# Shaping a minibinder against a bacterial choloylglycine hydrolase/NAAA family protein

Let's begin with the surface the binder covers. It is made mostly of loops, with aromatic rings and prolines to rest against and acidic side chains scattered among them. It belongs to a bacterial choloylglycine hydrolase/NAAA C-terminal domain-containing protein.

Here is the target: MCTRFVYRGDNIITGFNFDIDIVEWNHKIINTKDCFYIGIMRPDGMRHSYHGVNRNGNVGTLLYVHGNLSGTYQDSKDCITIADLVEQFIQAEVSFDDVLQILKERKIVYAADATMQAMLSDKHGRTLVVEPGIGWREDEGRYSLITNYSILAPESTRPFVVPEDDRYEKASKMLDICGNYFTVNNAFSILQAVCQEGIWATRVSFVYSAEENAVYYVQNNNFSQIEKYKFWNL

And here is our starting minibinder, 74 residues long: SFEAYMRQRLQQLQDYMRLVANRYKLSAKDFRYLEEELRAFKKFVRENAKTEETVEELMEQFKQFLEEYAESLQ

Predicted structure:
């Protein structure tokens, strides 16, 4: 369960809540000179960059999607998994424009073991929503927002929204009233308002500020202790 | 791989539980109870199921449990 947004004000600000069951998923925050990411341990024994920021301002995030089975994994030359695409973008193996080309030429499918959708964005606020089996869109306007349901075909996932899950509506209302001057603290206020407890507790919250080229992050809902990772010029 | 099959099927079961919750208009409290039951069930499947057939048989048992539980609250 996750919440992801991009706010396109005077600064480009991205926010992300990483909500997972730690019995099922092993994660670790990884910092390198080129990346900040939440590394997910996979059966190959490596941590994969499924949620993160590259020093060039590439921000990729995977979000579980409820009820959409149409993106079923295929092992084919014509296909790329959403997880591989997001990882390549975070690692800057592909640019935003390369992702656009890939989306036009290849079928995007789920990883074999998980149904996920993605939001990819850059330091200029360009934003892609990618929903395997449904389609993709370059998103525009003051902000972009996605959680664990389709925004391209909302009717396909609407039956899977449970009563307690008001994260999209709540974040949307908070984003709607923000002006041109949108700050890192504004972003954390939204992430805190929609953070989760219990089985699907929010484990990491991060905010990318394009102006600063820096990631601010919080662990385990401790919003009183914001940490910072800055990409210094090399 | 069997592990990828099992993981995806358990995710689909979680989505089915959401459908049941909405169909029967379950309370948040009842849904949280079912989430705890599902977590225990997934652990059981991961530790004990060795074949796709066993995974499917166990999933049908849990689906029956979900339907009976939800009906009992009507």
């Amino acid at each position: 369960m996750c919440t992801r947004f991009v706010y396109r004000g005077d600064n480009i600000i991205t926010g992300f809540n990483f909500d997972i069951d730690i019995v099922e998923w092993n994660h670790k925050i990884i910092n390198t000179k080129d990346c900040f990411y939440i590394g997910i341990m996979r059966p190959d024994g490596m941590r994969h960059s499924y949620h993160g920021v590259n020093r060039n301002g590439n921000v990729g995030t995977l979000l579980y999607v409820h009820g959409n089975l149409s993106g079923t994994y295929q092992d084919s030359k014509d296909c790329i998994t959403i997880a591989d695409l997001v990882e390549q973008f975070i690692q800057a193996e592909v640019s935003f424009d390369d992702v656009l080309q890939i989306l036009k030429e290849r079928k995007i499918v789920y990883a074999a073991d998980a149904t996920m959708q993605a939001m990819l964005s850059d330091k200029h606020g360009r934003t892609l929503v990618v929903e395997p089996g449904i389609g993709w869109r370059e998103d525009e306007g003051r902000y972009s927002l996605i959680t664990n349901y389709s925004i391209l075909a909302p009717e396909s996932t609407r039956p899977f929204v449970v009563p307690e899950d008001d994260r999209y509506e709540k974040a949307s209302k908070m984003l709607d009233i923000c002006g041109n001057y949108f700050t890192v603290n504004n972003a954390f206020s939204i992430l805190q308002a929609v953070c989760q407890e219990g089985i699907w507790a929010t484990r990491v919250s991060f905010v990318y500020s394009a102006e600063e080229n820096a990631v601010y992050y919080v662990q385990n809902n401790n919003f009183s202790q914001i940490e910072k990772y800055k990409f210094w010029n090399l | 791989s069997f592990e990828a099959y099992m993981r995806q099927r358990l995710q689909q079961l979680q989505d089915y539980m959401r459908l049941v919750a909405n169909r029967y208009k379950l309370s948040a409290k009842d849904f949280r109870y079912l989430e705890e039951e599902l977590r225990a069930f997934k652990k059981f499947v991961r530790e004990n199921a060795k074949t796709e057939e066993t995974v499917e048989e166990l999933m049908e048992q849990f689906k029956q449990f979900l339907e009976e539980y939800a009906e009992s609250l009507q």

Every structure and every verdict on binding comes from prediction, not measurement.

The binder's first helix runs from target Ala112 and Asp113, past Tyr64 and His66, to Pro159 and Phe160. Its second helix meets target Val162, Ile199 and Trp200, and offers positive charges to target Glu164, Asp21 and Glu24. In each round, a script makes substitutions in the best design so far, and we compare the two.

## Round 1: Ala4Val + Asn22Ser + Phe31Tyr

With Ala4Val + Asn22Ser + Phe31Tyr, the prediction is about level, so we keep the starting design. Binder Ser22 rests on target Pro159 but lacks asparagine's hydrogen bonds to the target backbone. Binder Tyr31 adds contact with target Pro163, while binder Val4 loses target Asp113. Gains and losses may cancel.

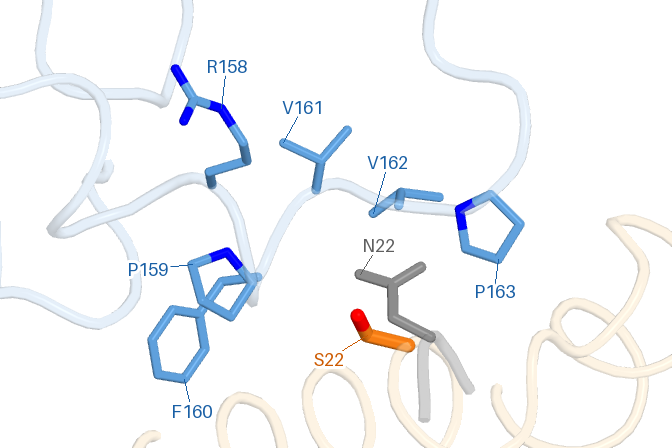
Asn22Ser is shown near target Pro159 and Val161, with the old side chain gray, the new one orange and target residues blue. Here and below, any dashes link polar atoms that lie close in one sampled model; some don't hold up in repeat predictions, and the text doesn't count them.

## Round 2: Arg7Glu + Leu19Met + Arg32Gln

Arg7Glu + Leu19Met + Arg32Gln is strongly disfavored by the calculation, which cannot place the binder reliably. Previously, binder Arg7 and Arg32 formed salt bridges with target Asp113 and Glu164, and binder Leu19 lay against target Pro159 and Phe160. Removing positive charge and adding an acid plausibly suits this acidic surface poorly.

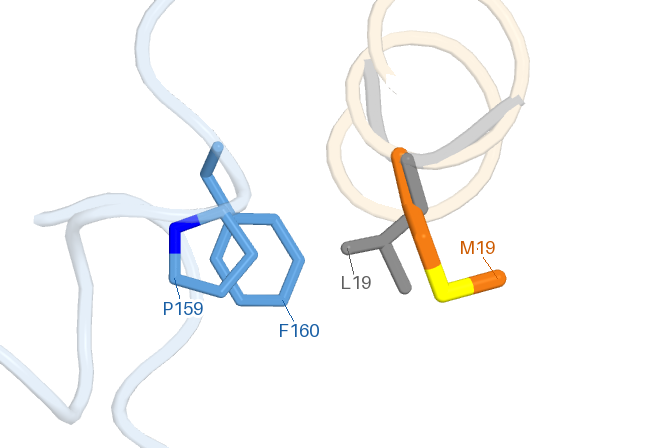
Leu19Met is laid onto the earlier pose beside target Pro159 and Phe160.

## Round 3: Asp15Gly + Glu35Ala + Glu36Tyr

Asp15Gly + Glu35Ala + Glu36Tyr is predicted to impair binding severely, and no trustworthy pose emerges. Binder Asp15 had hydrogen-bonded to target His66 and the Gly67 backbone, and binder Glu35 to target Trp200. Glycine and alanine cannot supply those side-chain bonds. The new tyrosine, replacing a glutamate that touched target Ile199, could also contribute.

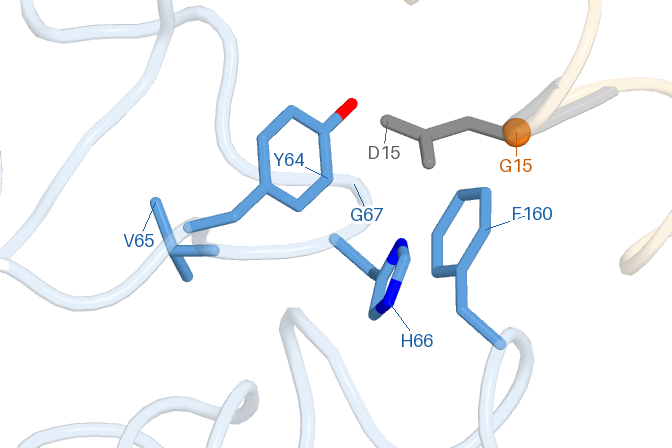
Asp15Gly is overlaid on the earlier pose near target His66, Gly67 and Phe160.

## Round 4: Ala4Val + Gln11Asn

The modelled interface holds steady under Ala4Val + Gln11Asn, and neither is kept. The shorter amide of binder Asn11 stays against target Tyr64 and bonds to the backbone of target Asp113 instead of Thr115, apparently a fair exchange. Binder Val4 again touches only target Ala112.

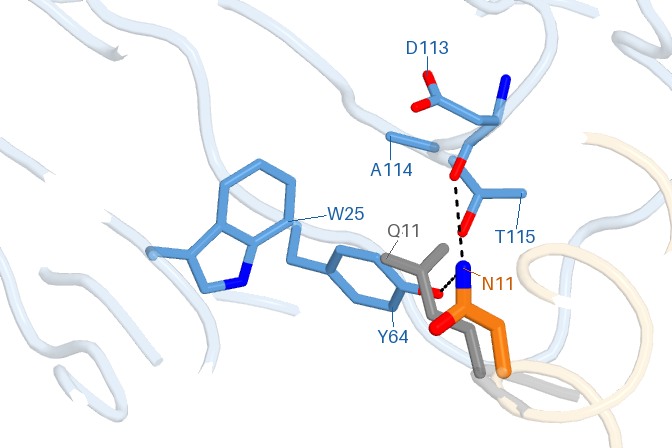
Gln11Asn appears among target Tyr64, Asp113, Ala114 and Thr115.

## Round 5: Leu19Gly + Arg32Ala + Glu35Tyr

Leu19Gly + Arg32Ala + Glu35Tyr comes out far behind in the prediction. Binder Gly19 hardly reaches target Pro159 and Phe160, and binder Ala32 cannot pair with target Glu164. Binder Tyr35 does engage target Asp21, Ile199 and Trp200, but the pose shifts and the first helix loses contacts near its start. New local contacts need not mean a better interface.

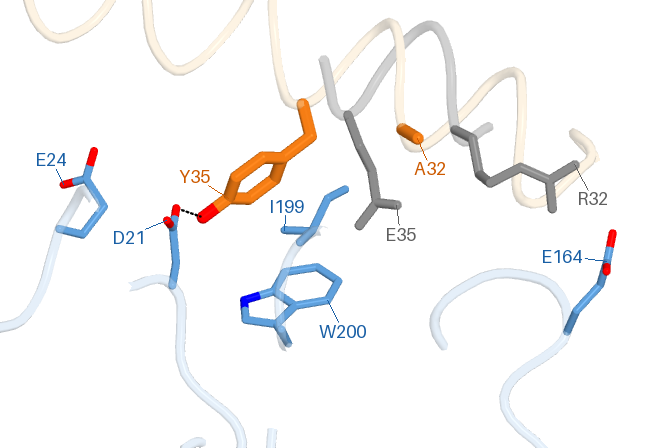
Glu35Tyr and Arg32Ala are drawn with target Asp21, Glu164, Ile199 and Trp200.

## Round 6: Asp15His + Arg46Tyr

Under Asp15His + Arg46Tyr, the modelled interface deteriorates sharply, leaving the binder's placement uncertain. Binder Arg46 had only grazed target Val23 and Glu24, so suspicion falls on binder position 15. A histidine ring probably cannot reproduce the small carboxylate's bonds to target His66 and Gly67.

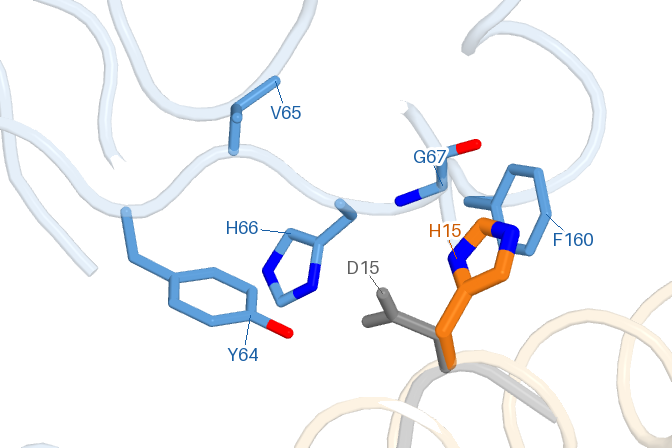
Asp15His is superimposed on the earlier pose beside target His66 and Gly67.

## Round 7: Asp15Met + Arg18Lys + Asn22Val

The calculation heavily disfavors Asp15Met + Arg18Lys + Asn22Val and finds no dependable pose. All three original binder residues made hydrogen bonds, with Arg18 reaching target Tyr149 and the Phe160 backbone. Lysine keeps the charge but lacks arginine's branched tip, and the other replacements are nonpolar, so this polar network probably unravels.

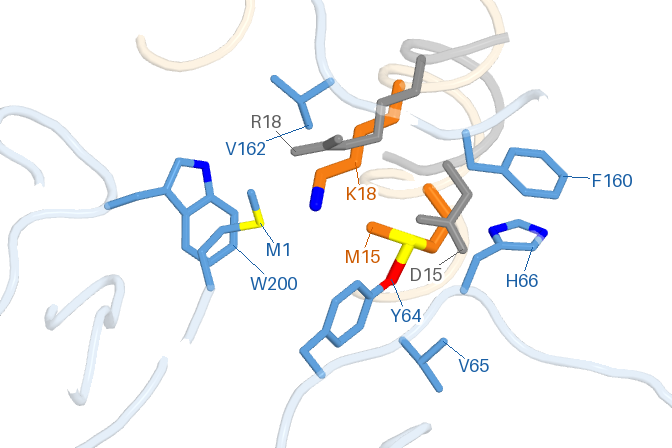
Arg18Lys and Asp15Met appear with target Tyr64, His66, Phe160 and Val162.

## Round 8: Arg18His + Phe31Tyr

Arg18His + Phe31Tyr leaves predicted binding about the same, so the starting design stays. Binder His18 loses the bond to target Tyr149 but preserves the one to the Phe160 backbone, along with packing against target His66, Phe160 and Val162. Binder Tyr31 reaches target Pro163, perhaps offsetting losses that include binder Arg7's salt bridge.

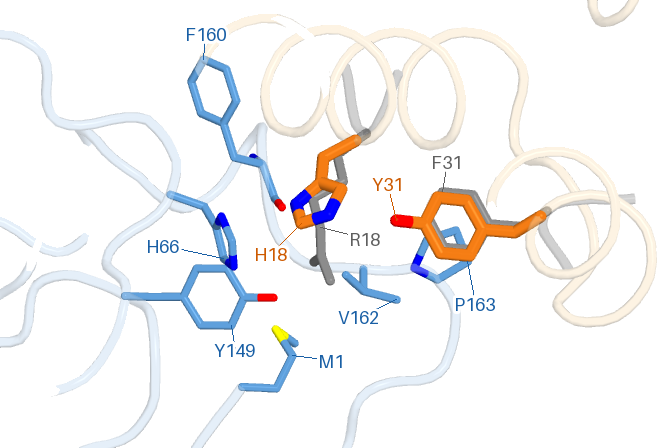
Arg18His and Phe31Tyr are shown with target His66, Tyr149, Phe160 and Pro163.

## Round 9: Ala4Val + Ala21Val + Arg39His

With Ala4Val + Ala21Val + Arg39His, the modelled interface improves, and we carry all three forward. Binder Val21 rests on target Pro163, where alanine made no lasting contact. Binder His39 replaces a salt bridge to target Asp21 with a hydrogen bond and touches target Val23 as well as Ile199. Binder Val4 keeps alanine's partners. Added nonpolar contact may explain the gain, though no substitution is isolated.

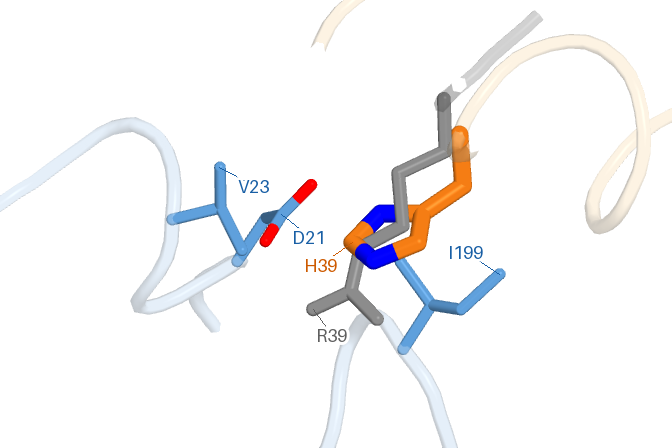
Arg39His is drawn beside target Asp21, Val23 and Ile199.

## Round 10: Arg32Leu + Glu36Asp

Arg32Leu + Glu36Asp falls far behind the best design so far in the prediction. Binder Leu32 gives up the salt bridge to target Glu164, and the shorter binder Asp36 scarcely reaches target Ile199. Binder Asp15 and Arg18 lose hydrogen bonds too, suggesting that the second helix helps seat the first.

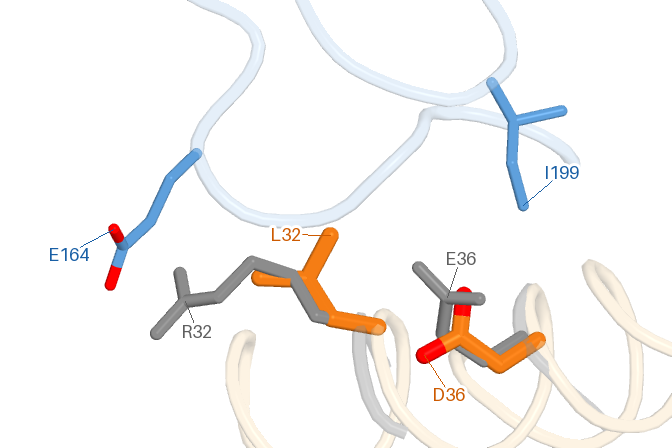
Glu36Asp and Arg32Leu appear with target Glu164 and Ile199.

## Round 11: Arg7Tyr + Leu19Phe + Asn22Met

Arg7Tyr + Leu19Phe + Asn22Met is predicted to impair binding greatly. Binder Tyr7 touches target Trp25 and Pro43 but loses arginine's polar links to target Glu24 and Asp113. Binder Phe19 and Met22 still meet the stretch around target Pro159, yet binder positions 18 and 22 lose their hydrogen bonds there. Greasy bulk seems a poor replacement for those bonds.

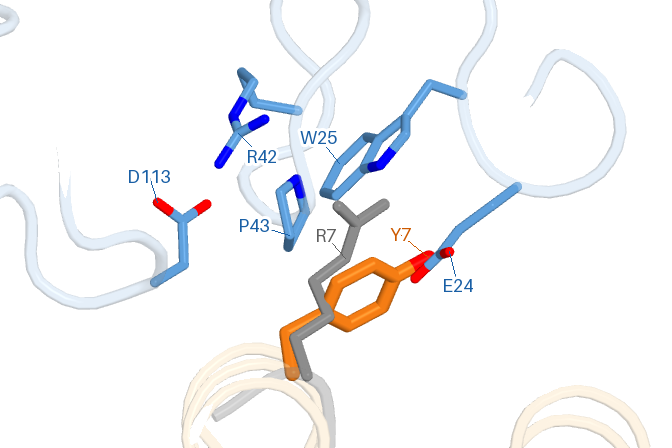
Arg7Tyr is shown among target Glu24, Trp25, Pro43 and Asp113.

## Round 12: Asp15Phe + Ala28Arg + Glu35Lys

After Asp15Phe + Ala28Arg + Glu35Lys, the modelled interface deteriorates badly, with no reliable pose to inspect. Binder Ala28 had touched target Glu164, and binder Glu35 only brushed target Ile199 and Trp200 in this background. Losing aspartate's bonds to target His66 and Gly67 is again a likely cause, though the charge changes may matter.

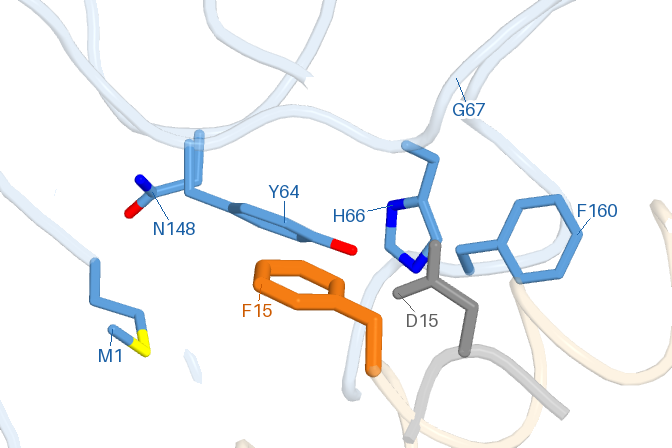
Asp15Phe is drawn near target Tyr64, His66, Gly67 and Phe160.

## Round 13: Leu19Tyr + Phe31Leu + Lys42Leu

The prediction puts Leu19Tyr + Phe31Leu + Lys42Leu far behind. Binder Tyr19 and Leu31 keep their predecessors' partners, but binder Leu42 cannot form lysine's salt bridge to target Glu24. Contacts with target Tyr64, His66 and Gly67 also slip, perhaps because the larger tyrosine disturbs the first helix.

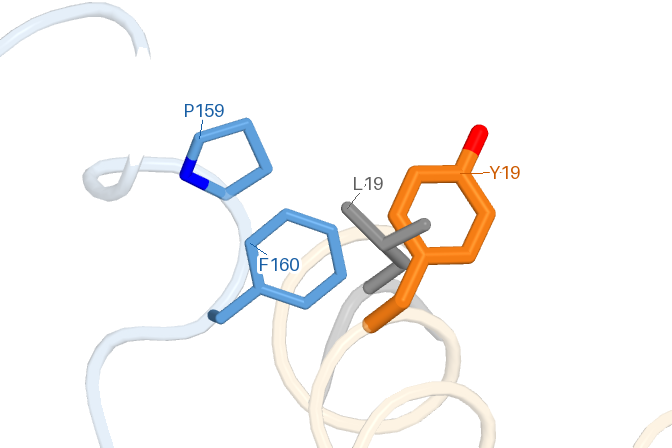
Leu19Tyr appears beside target Pro159 and Phe160.

## Round 14: Gln14Met + Ala28Asn + Arg46His

The calculation is largely indifferent to Gln14Met + Ala28Asn + Arg46His, so none is adopted. Binder Met14 reaches beyond target Trp200 to Met1, Tyr64 and His66, and binder Asn28 bonds to the target Glu164 backbone. Meanwhile, target Glu24 hydrogen-bonds to binder His46 but loses salt bridges with binder positions 42 and 46, possibly cancelling the extra packing.

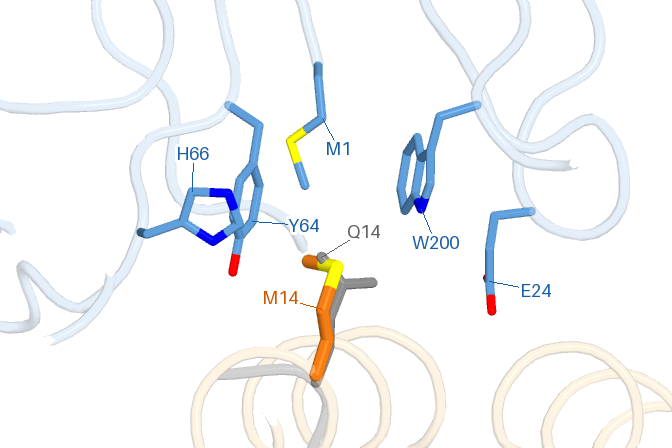
Gln14Met is shown among target Met1, Tyr64, His66 and Trp200.

## Round 15: Leu26Phe + Lys42Arg

Leu26Phe + Lys42Arg is disfavored by the calculation, and by a wide margin. Binder Phe26, in a loop, finds no stable partner where leucine had skimmed target Pro163. Binder Arg42 pairs with target Asp21 instead of Glu24, and binder Arg18 loses its hydrogen bonds. Conserving a charge does not guarantee conserving its partner, though either substitution could be responsible for the setback.

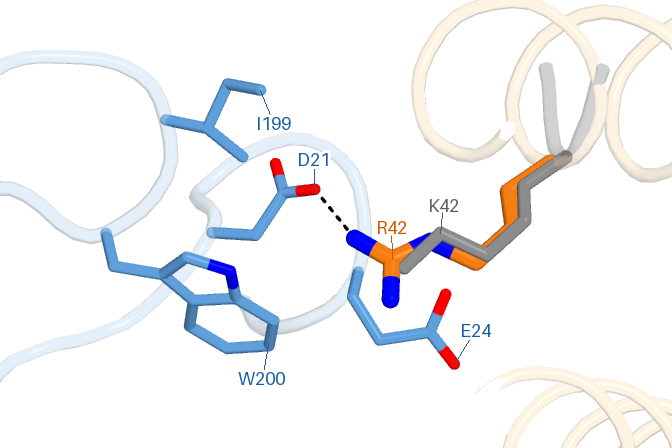
Lys42Arg is drawn with target Asp21, Glu24, Ile199 and Trp200.

## Round 16: Asn22Ser + Phe31Tyr

Asn22Ser + Phe31Tyr is predicted to improve binding, and both join the best design so far. Binder Ser22 gives up the bond to target Val161, but lies against target Pro159 and bonds to its backbone. Binder Tyr31 spans target Val162 and Pro163.

Recall that this pair, alongside Ala4Val, made no difference in round 1, where serine lacked that bond. The two variants differ only by binder Val21 and His39, so the benefit appears to depend on one or both.

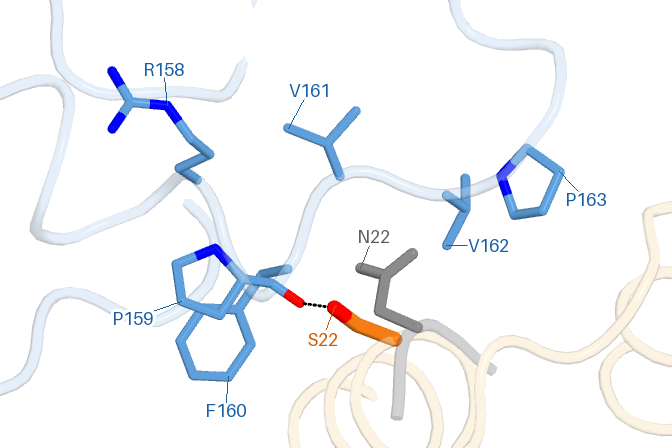
Asn22Ser appears alongside target Pro159, Phe160 and Val161.

## Round 17: Gln11Asn + Ser27Thr + Met59Val

Gln11Asn + Ser27Thr + Met59Val comes out roughly even in the prediction and is not retained. Binder Asn11 keeps target Tyr64 and exchanges contact with target Ala114 for a bond to the Asp113 backbone. Binder Thr27, like serine, only brushes target Pro163, and binder position 59, in the third helix, has no lasting target contact either way.

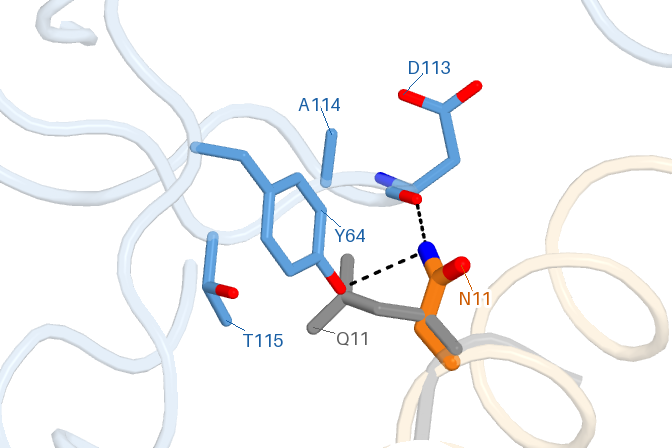
Gln11Asn is shown with target Tyr64, Asp113 and Ala114.

## What this target wants from a binder

The overall best design comes from round 16. It carries Ala4Val + Ala21Val + Asn22Ser + Phe31Tyr + Arg39His and stands far ahead of the start in the prediction, with a confidently modelled interface.

Here is its sequence: SFEVYMRQRLQQLQDYMRLVVSRYKLSAKDYRYLEEELHAFKKFVRENAKTEETVEELMEQFKQFLEEYAESLQ

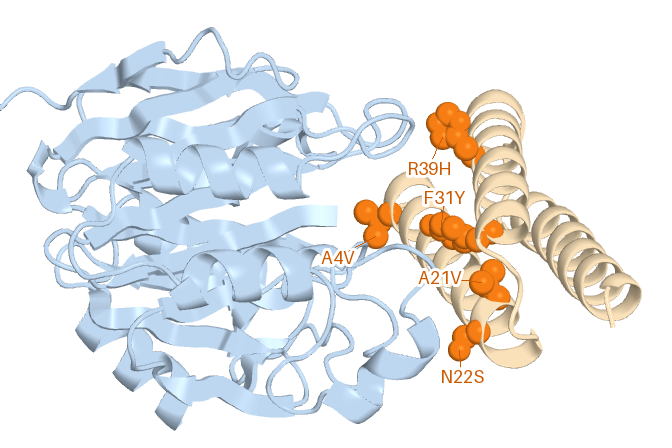
The whole final complex shows the target in pale blue, the binder in pale orange and the side chains that differ from the start as orange spheres.

The predictions favor a polar center on the binder's first helix. Keep Asp15 against target His66 and Gly67: every variant replacing it loses a reliable pose, although each carries other substitutions too. Binder position 18 appears to need a side chain that both packs and bonds to the target Phe160 backbone, as arginine and histidine do.

Around target Pro159 to Pro163, they favor close, moderately sized packing from binder Leu19, Val21 and Ser22, together with the ring of Tyr31. Toward the target's acids, they favor positive or hydrogen-bonding groups: binder Arg7 near target Asp113, binder Arg32 at target Glu164, binder His39 at target Asp21 and binder Lys42 at target Glu24. Binder positions 11 and 14 look more forgiving.

They disfavor combinations that replace binder Asp15, Leu19 or Lys42, or remove the arginines at 7 and 32. Above all, the predictions favor adding packing at the edges while leaving the central hydrogen bonds in place.